Researcher: The target is chorismate mutase from an Acidobacteriota bacterium.

Target sequence: MKLEEWRNEIDSIDAEITRLVNHRAMIARQIGVLKAKAGLPTVDAEREEAVMKNVCSQNTGALKDEAVVRIFRRIIHESRQMQIESNRQMFKNGAEVGR

Starting minibinder: MEKEEILKILDRLDKRLDELFDKVYEKAQIQLKALDRLEDKIDKTDDEEYLKKLEEGYKEVDKILVALSERNANIVRGMNIVYKLKKELKEE

In silico complex, binder last:
């Protein structure tokens, strides 16, 4: 396989990673909305630990488990910020309507 | 006590709950920035003893975020109760 073909494959993979990370963030936001409506805390350390265990168990070994954990920790961190902000906007808008 | 006075008390409580919501949100933002700085340091070190200390710090910030999330949920439930009571009194 030529170098250009490897580079094209990486570009295709990067596009899919980007799409999946955004799709994951959208799902996490919806879960946060459901929890907020139910009066439940949106931050769940046990769930996040379970995510880390699961991604390590799926790891086929090109990256060390520690590297995979660091990647997912960043993804979760960004999702938390988005969830907290999204929920804040939801409650501020609801408070205005409830008046 | 008359309905109008009860509604004024509920309005004052609603304002105080909104202020507490904002304070918890601001505290959560401080902790999220602390996680960002901790992740940055974790990414930049190969020192195993320092890395262990950073991971423990990360866990401590996570505990604070869990507690803040629980306080936020309690505040929201209080806001919903106040909203429901105000709505019922206005309908009488």

Modeller: Every structure and binding outcome here is a computed prediction, not a measurement.

Researcher: How does the D22E candidate stack up against the reference, our starting design?

Modeller: Roughly level in predicted binding. On the binder's first helix, Asp22 forms a salt bridge with target Lys92. The longer Glu22 pairs with target Arg88 instead, and binder Asp18 loses its bridge to Lys92. The charge finds another partner without a net benefit, so Asp22 stays.

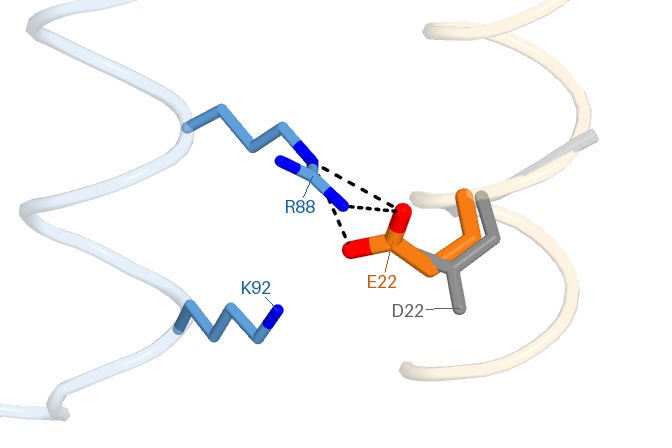
D22E with target Arg88 and Lys92, showing the old side chain in gray, the new in orange and target residues in blue. Each close-up shows one of several predicted models, with close polar atoms joined by dashes; the description keeps to bonds found in a majority of the models.

Researcher: Is the combination of L32V, E39G, D43Y and V76S an improvement?

Modeller: No, a large predicted step backward. In the reference's first helix, Leu32 rests against target His77, Gln81 and Ile84, Glu39 lies along Arg73 and Arg74, and Asp43 grazes Arg74. Second-helix Val76 brushes target Ala36 and Phe91. The candidate cannot be placed reliably on the target. Smaller side chains and a helix-loosening glycine could contribute, but no swap can be singled out.

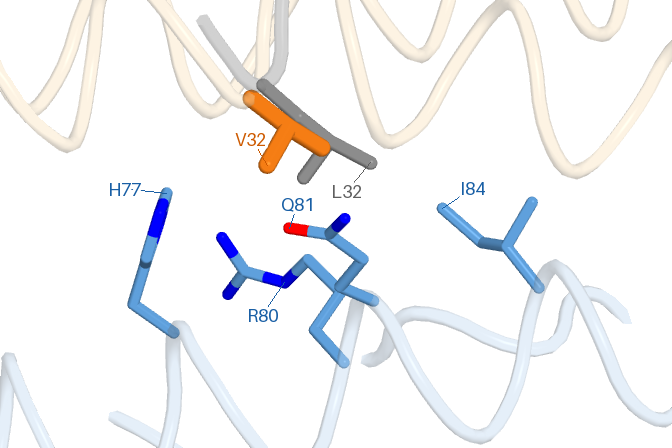
L32V with target His77, Arg80, Gln81 and Ile84.

Researcher: How would binding shift with D62N?

Modeller: It probably wouldn't, by prediction. Asp62, on the binder's second helix, bridges to target Arg80 but sits near the like-charged Glu48. Neutral Asn62 hydrogen-bonds to Arg80, so a weaker attraction may cancel the relief from repulsion. The reference is unchanged.

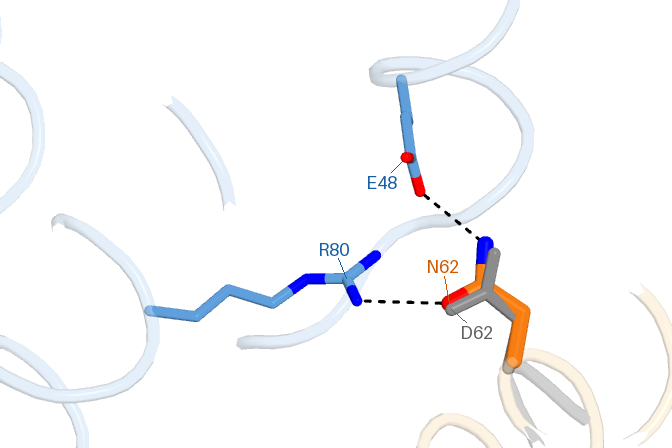
D62N with target Glu48 and Arg80.

Researcher: Is A28M likely to hurt the interaction?

Modeller: No, it is predicted to help. Ala28, on the binder's first helix, has no consistent contact, whereas Met28 reaches target Ile84. Binder Leu65 also settles against target Val43 and Arg80. The flexible, nonpolar methionine plausibly fills space that alanine leaves empty. This becomes the reference.

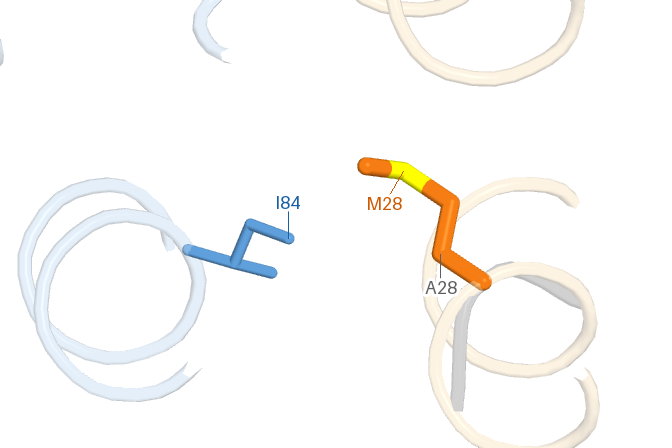
A28M with target Ile84.

Researcher: With D40N, would the complex be more or less stable?

Modeller: Less stable, the prediction says. First-helix Asp40 forms a salt bridge with target Arg74, while Asn40 finds no lasting partner. Binder Glu39 also loses Arg73 and Arg74, and Asp43 loses Arg74. New contacts elsewhere apparently don't compensate, so Asp40 stays.

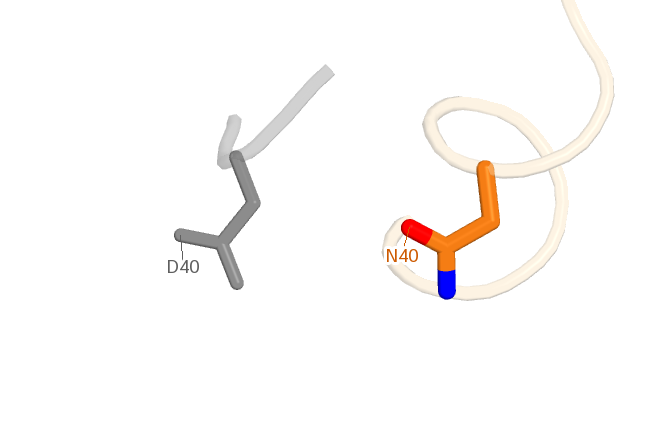
D40N, with the old binder laid onto the new pose and no target residue close enough to draw.

Researcher: Does Y83W leave affinity intact?

Modeller: Yes, predicted affinity is intact. Tyr83, late in the binder's second helix, leans on Glu96 and Arg99 in the target's tail. The bigger Trp83 only skims Arg99, suggesting that those contacts contribute little. The reference keeps tyrosine.

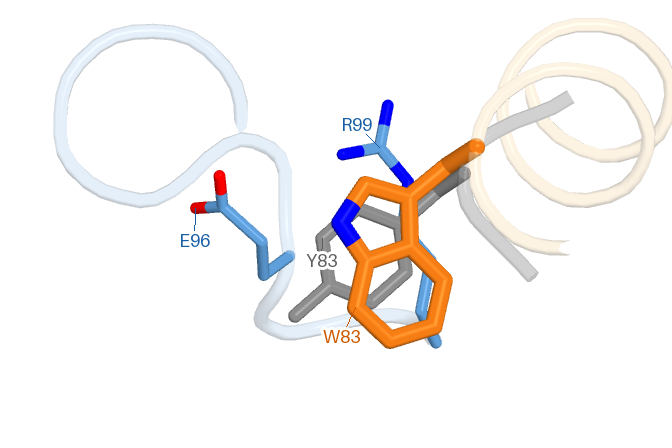
Y83W with target Glu96 and Arg99.

Researcher: How does D40E compare with the reference?

Modeller: Roughly level, as modelled. Glu40 loses the bridge to target Arg74 and has no regular partner, while binder Asp36 gains a hydrogen bond to target His77. That bridge is evidently dispensable. Since glutamate fares better than asparagine, negative charge near the target's arginines may be what counts in this design. Asp40 remains.

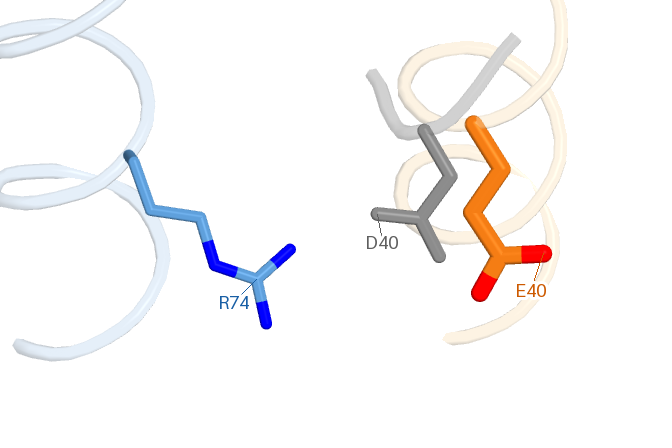
D40E with target Arg74.

Researcher: Does Y83H improve on the reference?

Modeller: No, the predictions are roughly equal. His83 gives up tyrosine's contacts with target Glu96 and Arg99 and makes no stable replacements. With both larger and smaller rings tolerated, this position seems peripheral. Tyr83 stays.

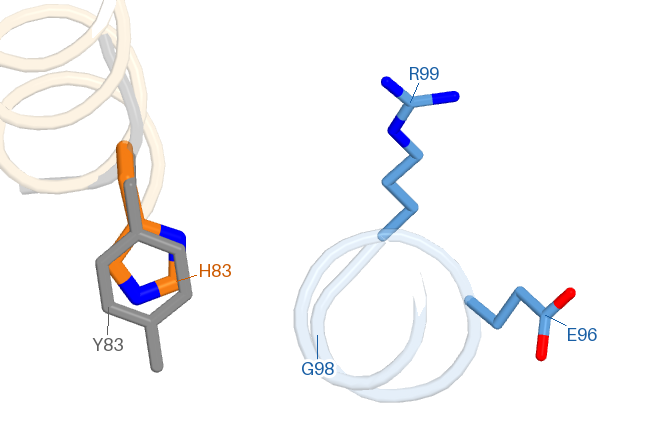
Y83H with target Glu96, Gly98 and Arg99.

Researcher: What would L32S do to binding?

Modeller: It would likely weaken sharply, according to the prediction. Binder Leu32 spans target His77, Gln81 and Ile84, but Ser32 reaches only Gln81, and binder Leu65 loses target Arg80. A small polar side chain probably leaves this patch poorly covered. The swap is dropped.

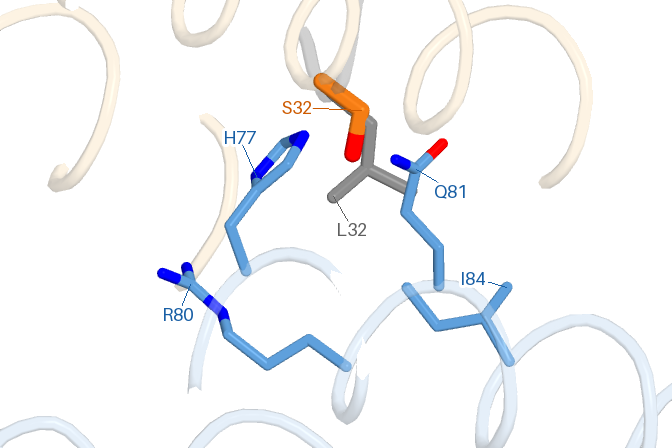
L32S with target His77, Arg80, Gln81 and Ile84.

Researcher: Is L32F likely to hurt?

Modeller: Yes, it is predicted to, though less than serine. Phe32 keeps leucine's partners and adds target Arg80. However, binder Glu39 loses target Arg73, Asp40 loses Arg74, and Leu65 loses Val43. The rigid ring may nudge the binder out of position, so fit seems to matter more than bulk. Leu32 stays.

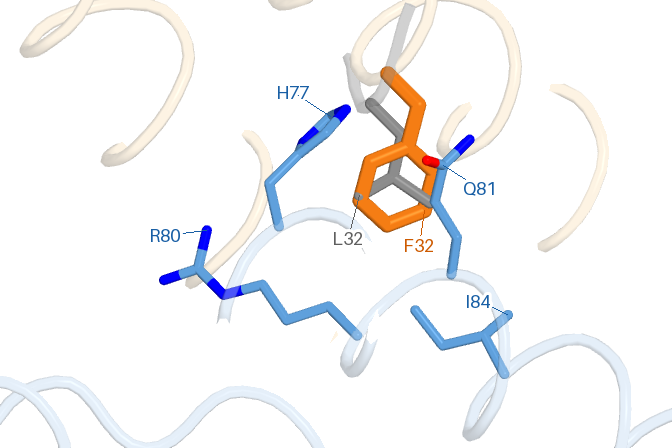
L32F with target His77, Arg80, Gln81 and Ile84.

Researcher: Would L65K make the complex more or less stable?

Modeller: Much less stable in the prediction. Leu65, on the binder's second helix, nestles against target Val43 and Arg80. With lysine, no dependable binding arrangement emerges. A positive charge beside a valine and an arginine is plausibly costly, and leucine is retained.

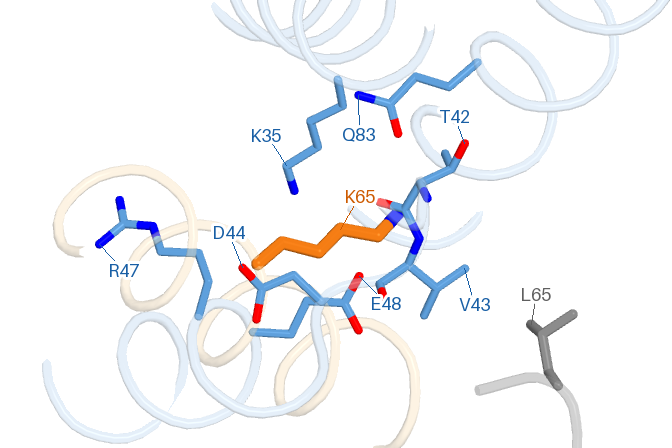
L65K laid onto the earlier design's pose, with nearby target residues including Thr42, Val43, Asp44, Arg47 and Glu48.

Researcher: Do Y25F, L32T, S69D and A73V together leave affinity intact?

Modeller: No, predicted affinity drops steeply. In the reference's first helix, Tyr25 touches target Ile84 and Arg88 and hydrogen-bonds to Glu85, while Leu32 covers its usual patch. In the second, Ser69 hydrogen-bonds to the backbone of target Thr42 and Val43, and Ala73 fits against Leu40 and Pro41. The candidate's placement is too uncertain to read contacts from. Losing leucine or crowding that target loop could be responsible, but the effects can't be separated. None is kept.

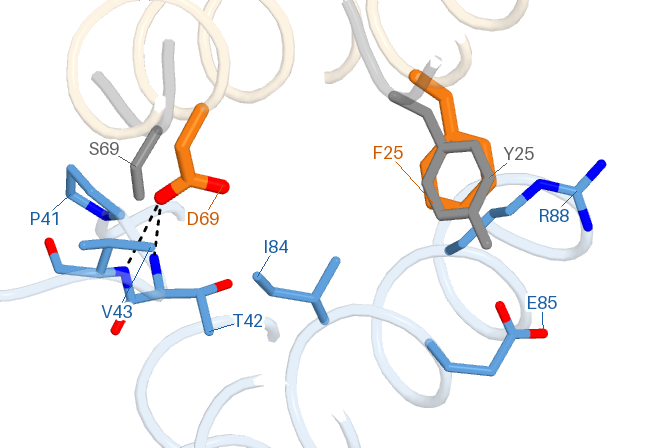
S69D and Y25F with target Pro41, Thr42, Val43, Ile84, Glu85 and Arg88.

Researcher: Where does D40S stand against the reference?

Modeller: Far behind in predicted binding. Ser40 loses the bridge to target Arg74 and holds no other contact. Binder Glu39 comes away from Arg73 and Arg74, and Asp18 from Lys92. This fits a role for negative charge here, though the contacts don't explain why serine does worse than asparagine. Asp40 stays.

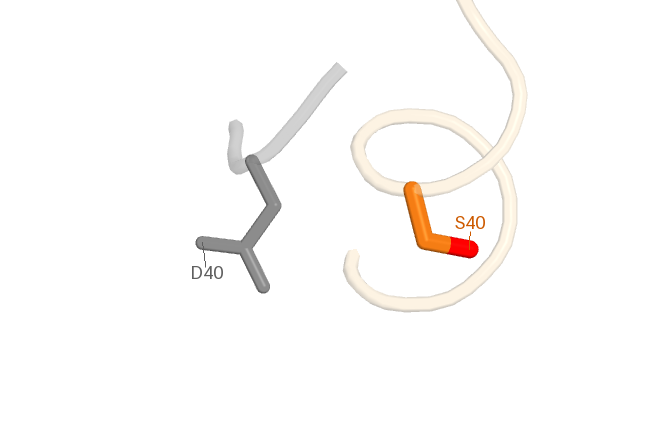
D40S, with the old binder laid onto the new pose and no target residue near enough to show.

Researcher: Is E39I an improvement?

Modeller: Yes, a predicted improvement. First-helix Glu39 lies along target Arg73 and Arg74, forming a salt bridge with the latter. Ile39 gives up that bridge but keeps both neighbours and adds His77, which binder Asp36 now touches too. Arginine's hydrocarbon stem and histidine's ring can make good nonpolar partners, which may explain the gain. This is the new reference.

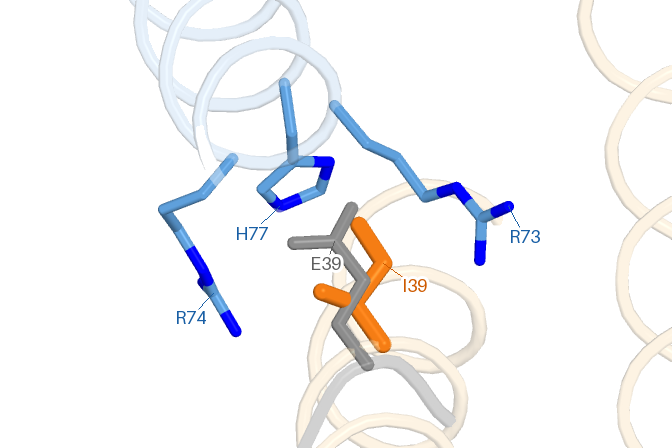
E39I with target Arg73, Arg74 and His77.

Researcher: How would binding shift with D14E, Y25F, D40N and N80Q?

Modeller: It is predicted to strengthen. On the binder's second helix, Asn80 only grazes target Lys37. The longer Gln80 hydrogen-bonds to the backbone of Ala36, Lys37 and Glu96 and rests on Val97. Nearby, binder Val76 gains target Glu96, Met79 gains Phe91, and Tyr83 gains Val97.

On the first helix, position 14 has no persistent contact either way. Phe25 loses tyrosine's hydrogen bond but lies against target Ile84, Glu85 and Arg88. Asp40 has only marginal contact with target Arg74 in the Ile39 reference, and Asn40 now hydrogen-bonds to it, so the earlier cost of D40N may depend on its surroundings. Gln80 is a plausible contributor, but no swap is isolated. All four carry forward.

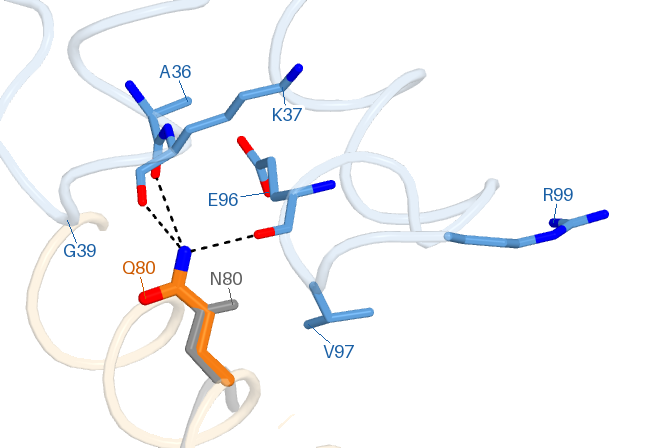
N80Q with target Ala36, Lys37, Gly39, Glu96, Val97 and Arg99.

Researcher: Is D18L likely to hurt the interaction?

Modeller: Yes, the prediction says it does. First-helix Asp18 bridges to target Lys92, whereas Leu18 contacts Phe91. Binder Val76 and Gln80 also lose their hold on target Glu96. The nonpolar contact apparently fails to repay those losses, so Asp18 stays.

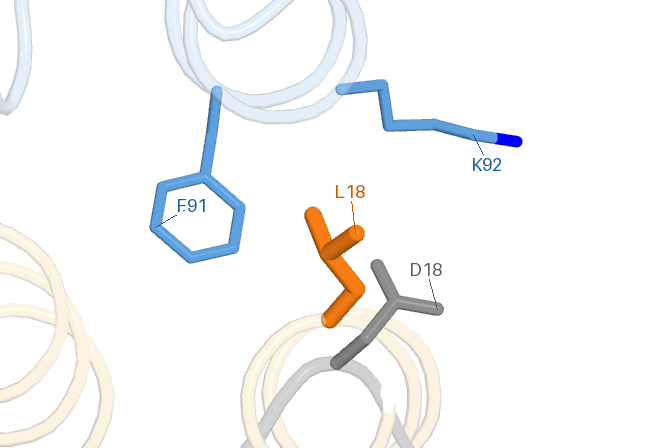
D18L with target Phe91 and Lys92.

Researcher: Which design is best overall?

Modeller: The one carrying D14E, Y25F, A28M, E39I, D40N and N80Q. It is predicted to bind far better than the start, with a confidently modelled interface.

Final sequence: MEKEEILKILDRLEKRLDELFDKVFEKMQIQLKALDRLINKIDKTDDEEYLKKLEEGYKEVDKILVALSERNANIVRGMQIVYKLKKELKEE

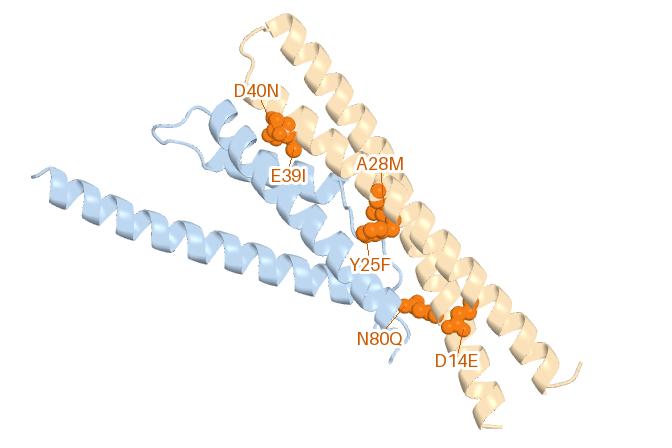
The whole final complex, with the target pale blue, the binder pale orange and side chains that differ from the start as orange spheres.

Researcher: What does this target want from a binder?

Modeller: The predictions favor well-fitted nonpolar side chains along the target helix from Arg73 to Phe91: binder Ile39, Leu32 and Met28, with aromatic rings at 25 and 21. On the second helix, they favor Leu65 against target Val43 and Arg80. The best design also keeps small Ser69 and Ala73 beside the target's Leu40 to Val43 loop and uses Gln80 to reach backbone groups, though none of these is tested alone.

Acidic side chains suit the edge, notably binder Asp18 near target Lys92, while positions 22, 62 and 83 tolerate the similar side chains tried. Position 40 seems to prefer an acid while Glu39 is present, but accepts asparagine in the final combination. The predictions argue against serine or phenylalanine at 32, lysine at 65, serine at 40 and leucine at 18.